Mutating a minibinder against a Lon N-terminal domain

Burying a greasy patch is favorable, but burying a charge or a backbone amide without a partner is costly, and this site mixes all three. The target is a Lon N-terminal domain-containing protein from Bacteroidota. Its strands and helices present hydrophobic side chains interspersed with charged and polar groups, facing a helical binder of 81 residues.

Target sequence: MSELIKIPMFPLSIFPMPGELVPLHIFEPRYKQLLQEAETKDIGFGIYFNHPLNETKFGSWVKLESVIKRYPGGESDIIVKCLDLFTMSSLSKTFRDKLYPGGEVQMMEVRFEPVTQIALLEKYNAFAQFMNMKSTALPNVWQVANDLNLDFASRLKLVSLDEAKRLIYLSSQLSYQLELLQHAEKSKDVFHLN

Starting binder: MTKDELAEELARIVEERTKDEPGQATREEYAEAFREFADEGYLVALADIFESGYPDGERFLPQIKRILLMHIIRLRRRRRR

The predicted pose of the binder on its target:
Amino acid sequence: MSELIKIPMFPLSIFPMPGELVPLHIFEPRYKQLLQEAETKDIGFGIYFNHPLNETKFGSWVKLESVIKRYPGGESDIIVKCLDLFTMSSLSKTFRDKLYPGGEVQMMEVRFEPVTQIALLEKYNAFAQFMNMKSTALPNVWQVANDLNLDFASRLKLVSLDEAKRLIYLSSQLSYQLELLQHAEKSKDVFHLN
Amino acid sequence: MTKDELAEELARIVEERTKDEPGQATREEYAEAFREFADEGYLVALADIFESGYPDGERFLPQIKRILLMHIIRLRRRRRR
């Protein structure tokens, strides 16, 4: 809670949610160094959400999931997975003696417990069925959020809420997207996902 | 590859992987959606994920299709008279 830790930092204009897999193209020398260390030392790093709307300085704690391709010029395409969230109190140009930045953060220690609220589960299952998704029998709030593909403002809102208000917010987001999809279906402006 | 070329390549991939599914969008609609939703770096990495046949690529496809759906709905609404 009041514990600040210092972690490697990669400022970007994205805000991954917990459980999300994110493709990244790594081309800058400083972040090539970070990638090399993530590969060899199995370290995580922060993606600080560098965006004007991010007043609270939220970010995403990620780990390297896989390296997909390495280019002759030293660039790489990778997948990272978001495992937690944080709030950042300070950003340093360099992390210790490294080329890449560092930041002092407070980890949020997000939870992945299944949603038990029946009303939300009913809406999620309706959404999943409309989208021809394999519904998760016991989704957590982050799985629901990821399936909704919330925009950055909505992600910031979701993260800022306590657990009870997150459920209400997700329920309203499910209703909104269902209504939009049903209206588009009625207008024959939607294609079916399968 | 330029961003436009990446978007066209990704559209081709999505079209091929969904060809047996009902209610398909056109390749042009897929390409336009890709150009709107992400920057060039994201598209580079995504294209390599799909091309590699990497297991996580299958997990990305449902998420990408949902994003594309929302963009294509907006595109079709703009085209309606």

All structures and effects here come from comparing computed models, not from measurement. Each round mutates the parent sequence, the best design up to that point.

Problem 1. If the I73->L variant were made, would it be predicted to lose grip on the target?

Solution. Yes, its predicted grip loosens, so the parent stays. In binder helix 4, I73 rests on target A184, whereas leucine meets L181. Binder L69 and R76 also lose target F191 and D189. Moving a side-chain branch seems to disturb the neighboring packing in this background.

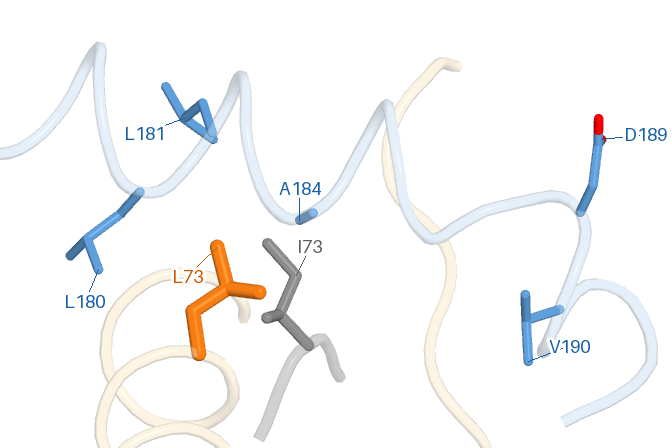
I73->L near target L180, L181 and A184, with the old side chain gray, the new one orange and target residues blue. Throughout, dashed lines are the polar contacts of just the one model drawn; a bond that most other predictions lack is treated as absent in the text.

Problem 2. What happens to predicted binding if we go with G23->D + I73->L?

Solution. It gets much weaker, and the pair is dropped. The binder's loop residue G23 makes a backbone hydrogen bond with target H192, while aspartate holds no steady contact. Binder L73 lies against target L180 and A184. Since I73->L alone costs less, the loop probably suffers from losing its flexible glycine.

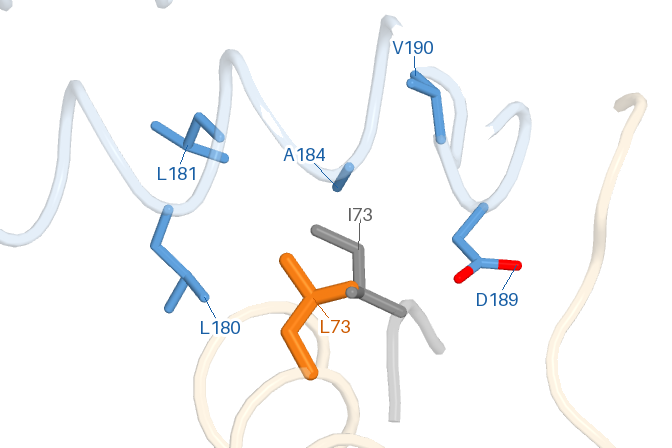
I73->L beside target L180, L181 and A184.

Problem 3. If L46->I + L69->N went into the binder, would the modelled complex be more or less stable?

Solution. Far less stable, with no reliable binding pose, so neither is kept. Binder L46, in helix 3, only grazes target P23, but L69, in helix 4, nestles against target M131, V190 and F191. A short polar amide plausibly suits that greasy patch poorly, though neither mutation is tested alone.

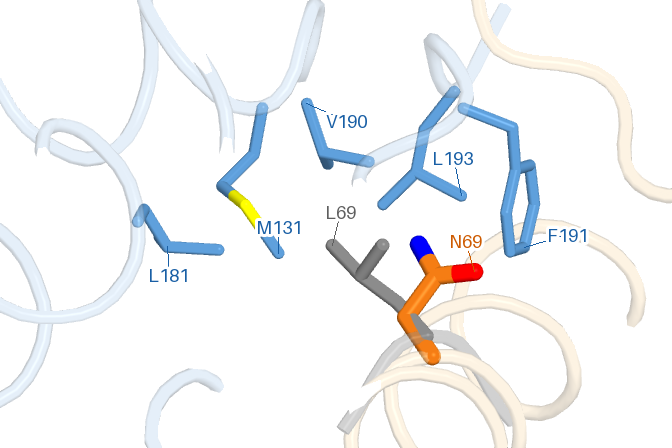
L69->N, overlaid on the parent's pose, near target M131, V190 and F191.

Problem 4. True or false: compared with the parent sequence, R66->K + L68->K changes predicted binding very little.

Solution. False; it deteriorates sharply, and the parent stands. R66, in binder helix 4, touches target M131, M133 and L193 and forms a salt bridge with D147. Lysine keeps M131 but hydrogen bonds instead to target Q177 and the backbone of D147 and L148, and the pose shifts. Binder position 68 has no steady target contact either way, so any harm there is probably indirect.

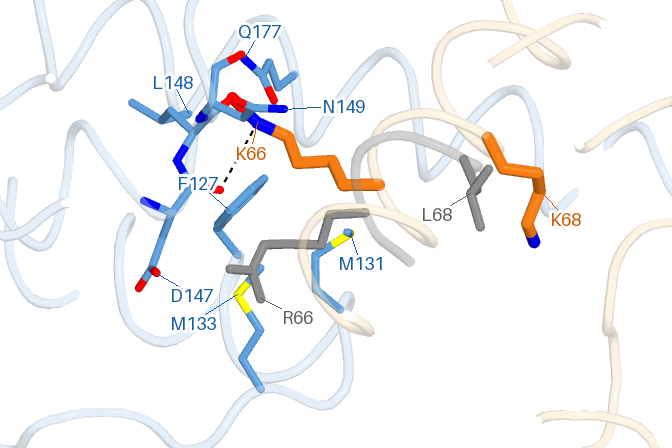
R66->K + L68->K with target M131, D147, L148 and Q177.

Problem 5. Could you check whether D48->R + M70->Y gives the target a stronger predicted partner than the parent sequence?

Solution. No, a far weaker one, which the model cannot place with confidence or favor for keeping. D48, in binder helix 3, pairs with target K69 and hydrogen bonds to Y71, though it sits near the like-charged D77. Binder M70, in helix 4, touches target L180 and L181. Arginine might repel the lysine, or tyrosine might crowd the leucines.

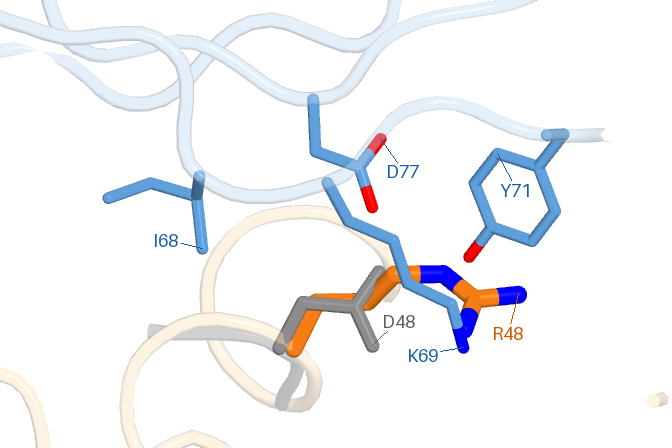
D48->R, overlaid on the parent's pose, near target K69, Y71 and D77.

Problem 6. Would a D56->V + F60->V + I73->L variant be expected to lose grip on the target?

Solution. Yes, its expected grip loosens, and it is set aside. All three sit in binder helix 4. V56 removes a charge near target E65 and reaches I79, but V60 barely reaches target L21 and I79, which phenylalanine covers along with P23. Binder L73 keeps target A184. I73->L alone gives a similar setback, so the valines may offset each other.

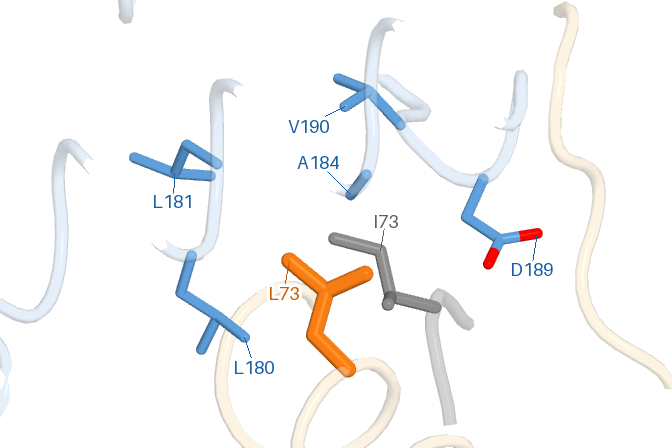
I73->L with target L180, L181 and A184.

Problem 7. What happens to modelled binding with P22->T + R66->L + I73->Y?

Solution. It gets much weaker, no dependable pose emerges, and the parent remains. The binder's loop residue P22 only brushes target H192. Leucine at binder position 66 cannot form arginine's salt bridge with target D147, and tyrosine at 73 may be too bulky beside target A184. Their shares cannot be separated.

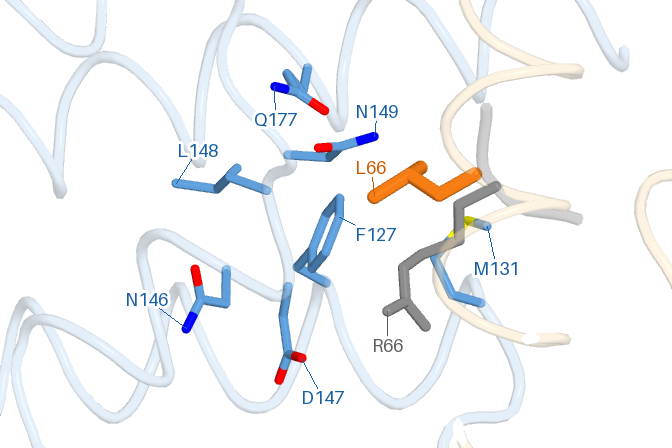
R66->L near target M131, D147 and N149.

Problem 8. With G41->S + L69->R + I73->L in the binder, would the predicted complex be more or less stable?

Solution. More stable, and this becomes the parent sequence. In binder helix 3, G41 hardly meets target H25, whereas serine hydrogen bonds with its backbone, and nearby binder D39 gains target L12 and S13. Binder R69 trades target M131 and V190 for L181 and keeps F191, presumably using its long hydrocarbon stem. Binder L73 stays on target A184, while D48 loses its salt bridge to target K69. Since I73->L alone is unfavorable, the gain probably needs one or both companions.

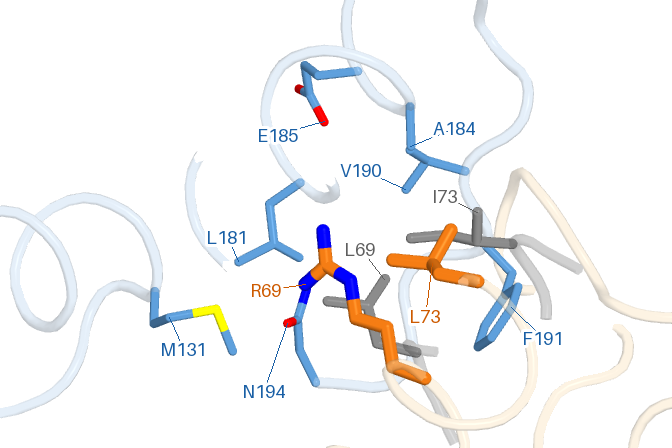
L69->R + I73->L with target L181, A184 and F191.

Problem 9. True or false: D48->E + R59->K leaves predicted binding close to the parent's.

Solution. False; it deteriorates greatly, and both are discarded. Binder E48 restores the salt bridge with target K69 and keeps the bond to Y71, but remains near the acidic D77. In binder helix 4, K59 loses arginine's faint contacts with target L21, E65 and I79. These contacts do not explain so large a drop.

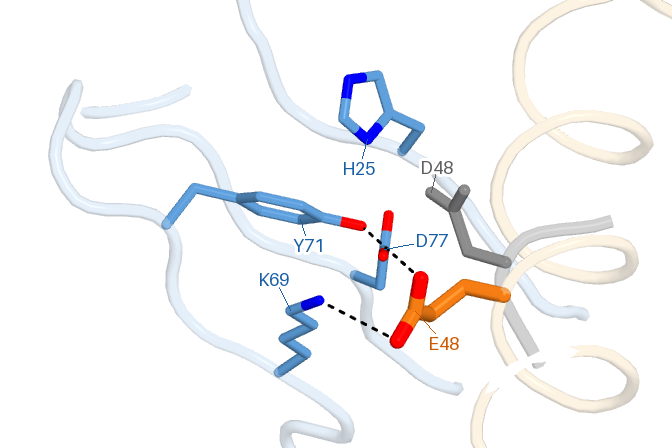
D48->E among target K69, Y71 and D77.

Problem 10. Does R77->A give the target a stronger predicted partner than the parent sequence?

Solution. Yes, a stronger one, and it is carried forward. R77, in binder helix 4, forms a salt bridge with target E179 and leans on L180, which alanine only skims. Meanwhile binder Y42, R69 and R80 gain target I14, M131 and H183, respectively. The bridge may be worth little, and a small, helix-favoring residue may let the binder settle better.

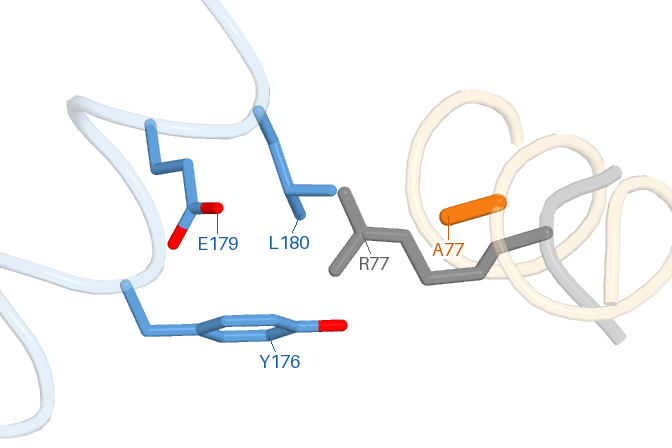
R77->A near target Y176, E179 and L180.

Problem 11. If the D48->S variant were made, would its modelled grip slacken?

Solution. No, it stays about the same, and the parent is retained. Binder D48 hydrogen bonds to target Y71 but crowds D77 with a like charge, whereas serine hydrogen bonds to that aspartate instead. Other contacts come and go, apparently balancing any relief from repulsion.

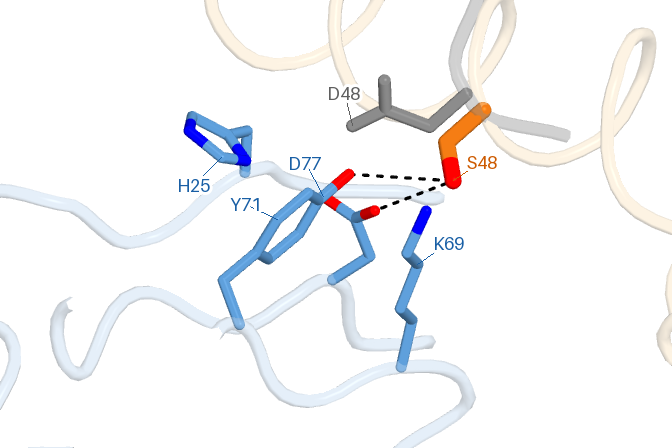
D48->S beside target K69, Y71 and D77.

Problem 12. What happens to predicted binding if we choose F37->Q?

Solution. It gets much weaker, so phenylalanine stays. In binder helix 2, F37 only grazes target I14 and F152, and glutamine still grazes F152. Yet binder T18 and Y30 lose target L193, and D39 loses target I14. The ring may support the binder's own fold, positioning other residues.

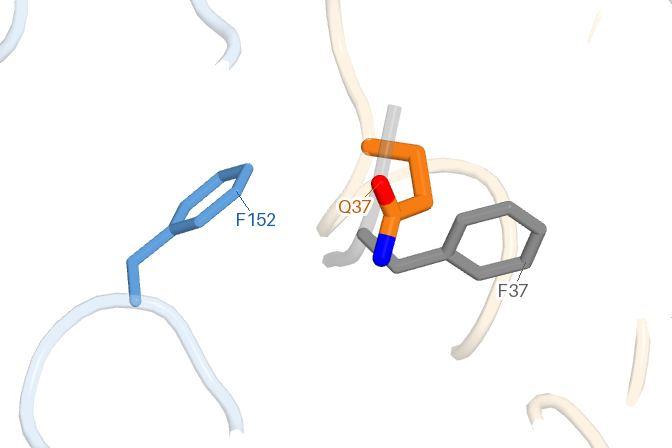
F37->Q beside target F152.

Problem 13. If D48->S + M70->L went into the binder, would the complex be predicted to be more or less stable?

Solution. More stable, and both join the parent sequence. Binder S48 hydrogen bonds to target Y71 and D77. Binder L70 keeps methionine's contacts with target M131 and Q177 and adds F127 and L148, while H71 gains a bond to the backbone of target N149. Because D48->S alone is neutral, leucine likely drives the gain by filling this hydrophobic pocket better.

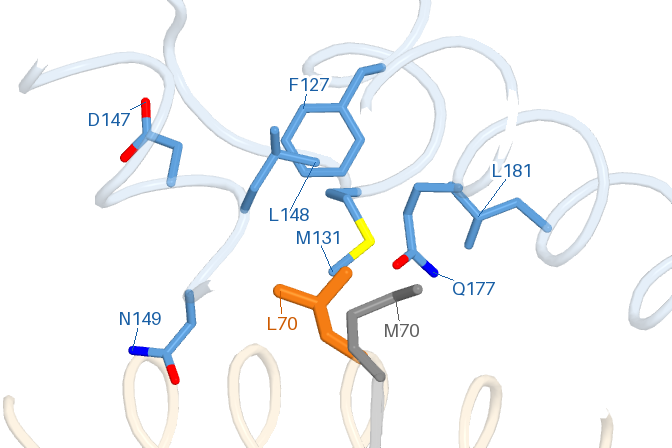
M70->L with target F127, M131, L148 and Q177.

Problem 14. True or false: E9->R + Y54->H changes predicted binding very little.

Solution. True, and the parent is unchanged. Position 9, in binder helix 1, has no steady target contact with either charge. In a binder loop, Y54 lies against target I68 and K69, and histidine keeps only I68. Small packing gains nearby, including binder I49 and F60 on target P23, may compensate.

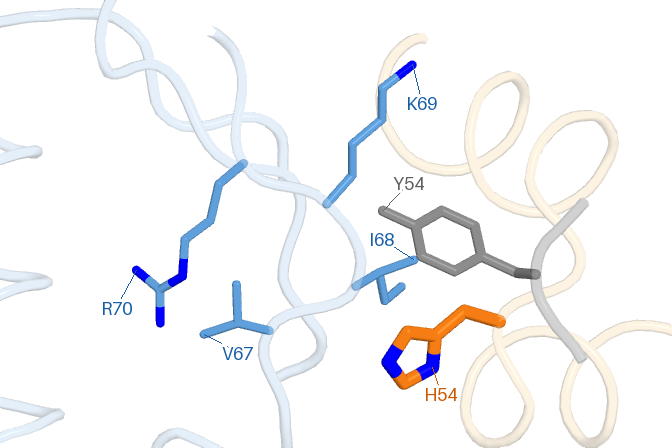
Y54->H near target I68 and K69.

Problem 15. Could you check whether D39->M + E40->P makes a stronger predicted partner for the target?

Solution. No, a much weaker one, and it is not adopted. The binder's loop residue D39 touches target S13 and I14 and hydrogen bonds to the S13 backbone. Methionine touches target L12 and I14 but loses that bond. Binder position 40 makes no steady contact either way, though proline might distort the start of helix 3. Either could be responsible.

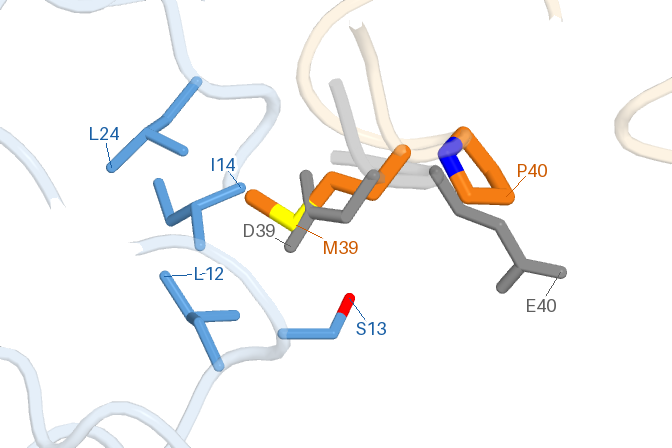
D39->M + E40->P near target L12, S13 and I14.

The best design comes from round 13 and carries G41->S + D48->S + L69->R + M70->L + I73->L + R77->A. It is predicted to bind far better than the start, with a confidently modelled interface.

Final binder: MTKDELAEELARIVEERTKDEPGQATREEYAEAFREFADESYLVALASIFESGYPDGERFLPQIKRILRLHILRLRARRRR

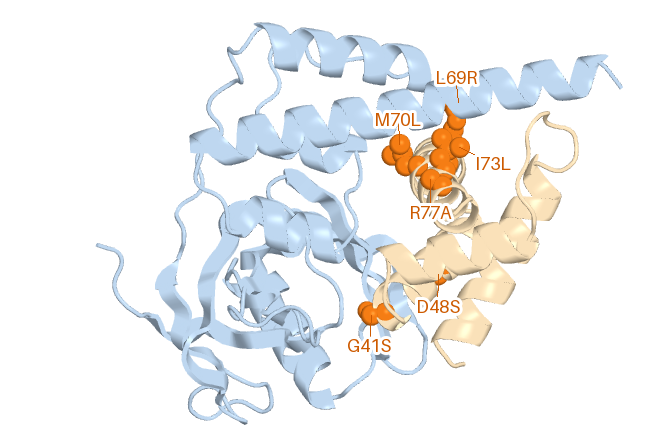
The whole final complex, with the target pale blue, the binder pale orange and side chains that differ from the start as orange spheres.

Against the target's helices, the predictions favor hydrophobic packing from binder helix 4: leucine at 70 against target F127, M131 and L148, and a small residue at 77 beside target L180. Binder R66 and R69 lie on target M131, while H71 and R74 hydrogen bond around target N149. Leucine at 73 covers target L180 and L181, but is favored only in combination.

Along the target's strands and adjoining loop, the favored design uses short polar side chains: binder D39 for the target S13 backbone, S41 for the H25 backbone, and S48 for Y71 and D77, although aspartate at 48 does about as well. Binder Y42, A45, I49 and F60 cover target P23, I68 and I79.

The predictions argue against replacing binder F37, despite its slight contact. With less certainty, because the mutations come in groups, they also disfavor replacing G23 or R66, and introducing methionine at 39, proline at 40, long charged residues at 48, asparagine at 69, or tyrosine at 70 or 73. An extra salt bridge is no guarantee of better predicted binding here.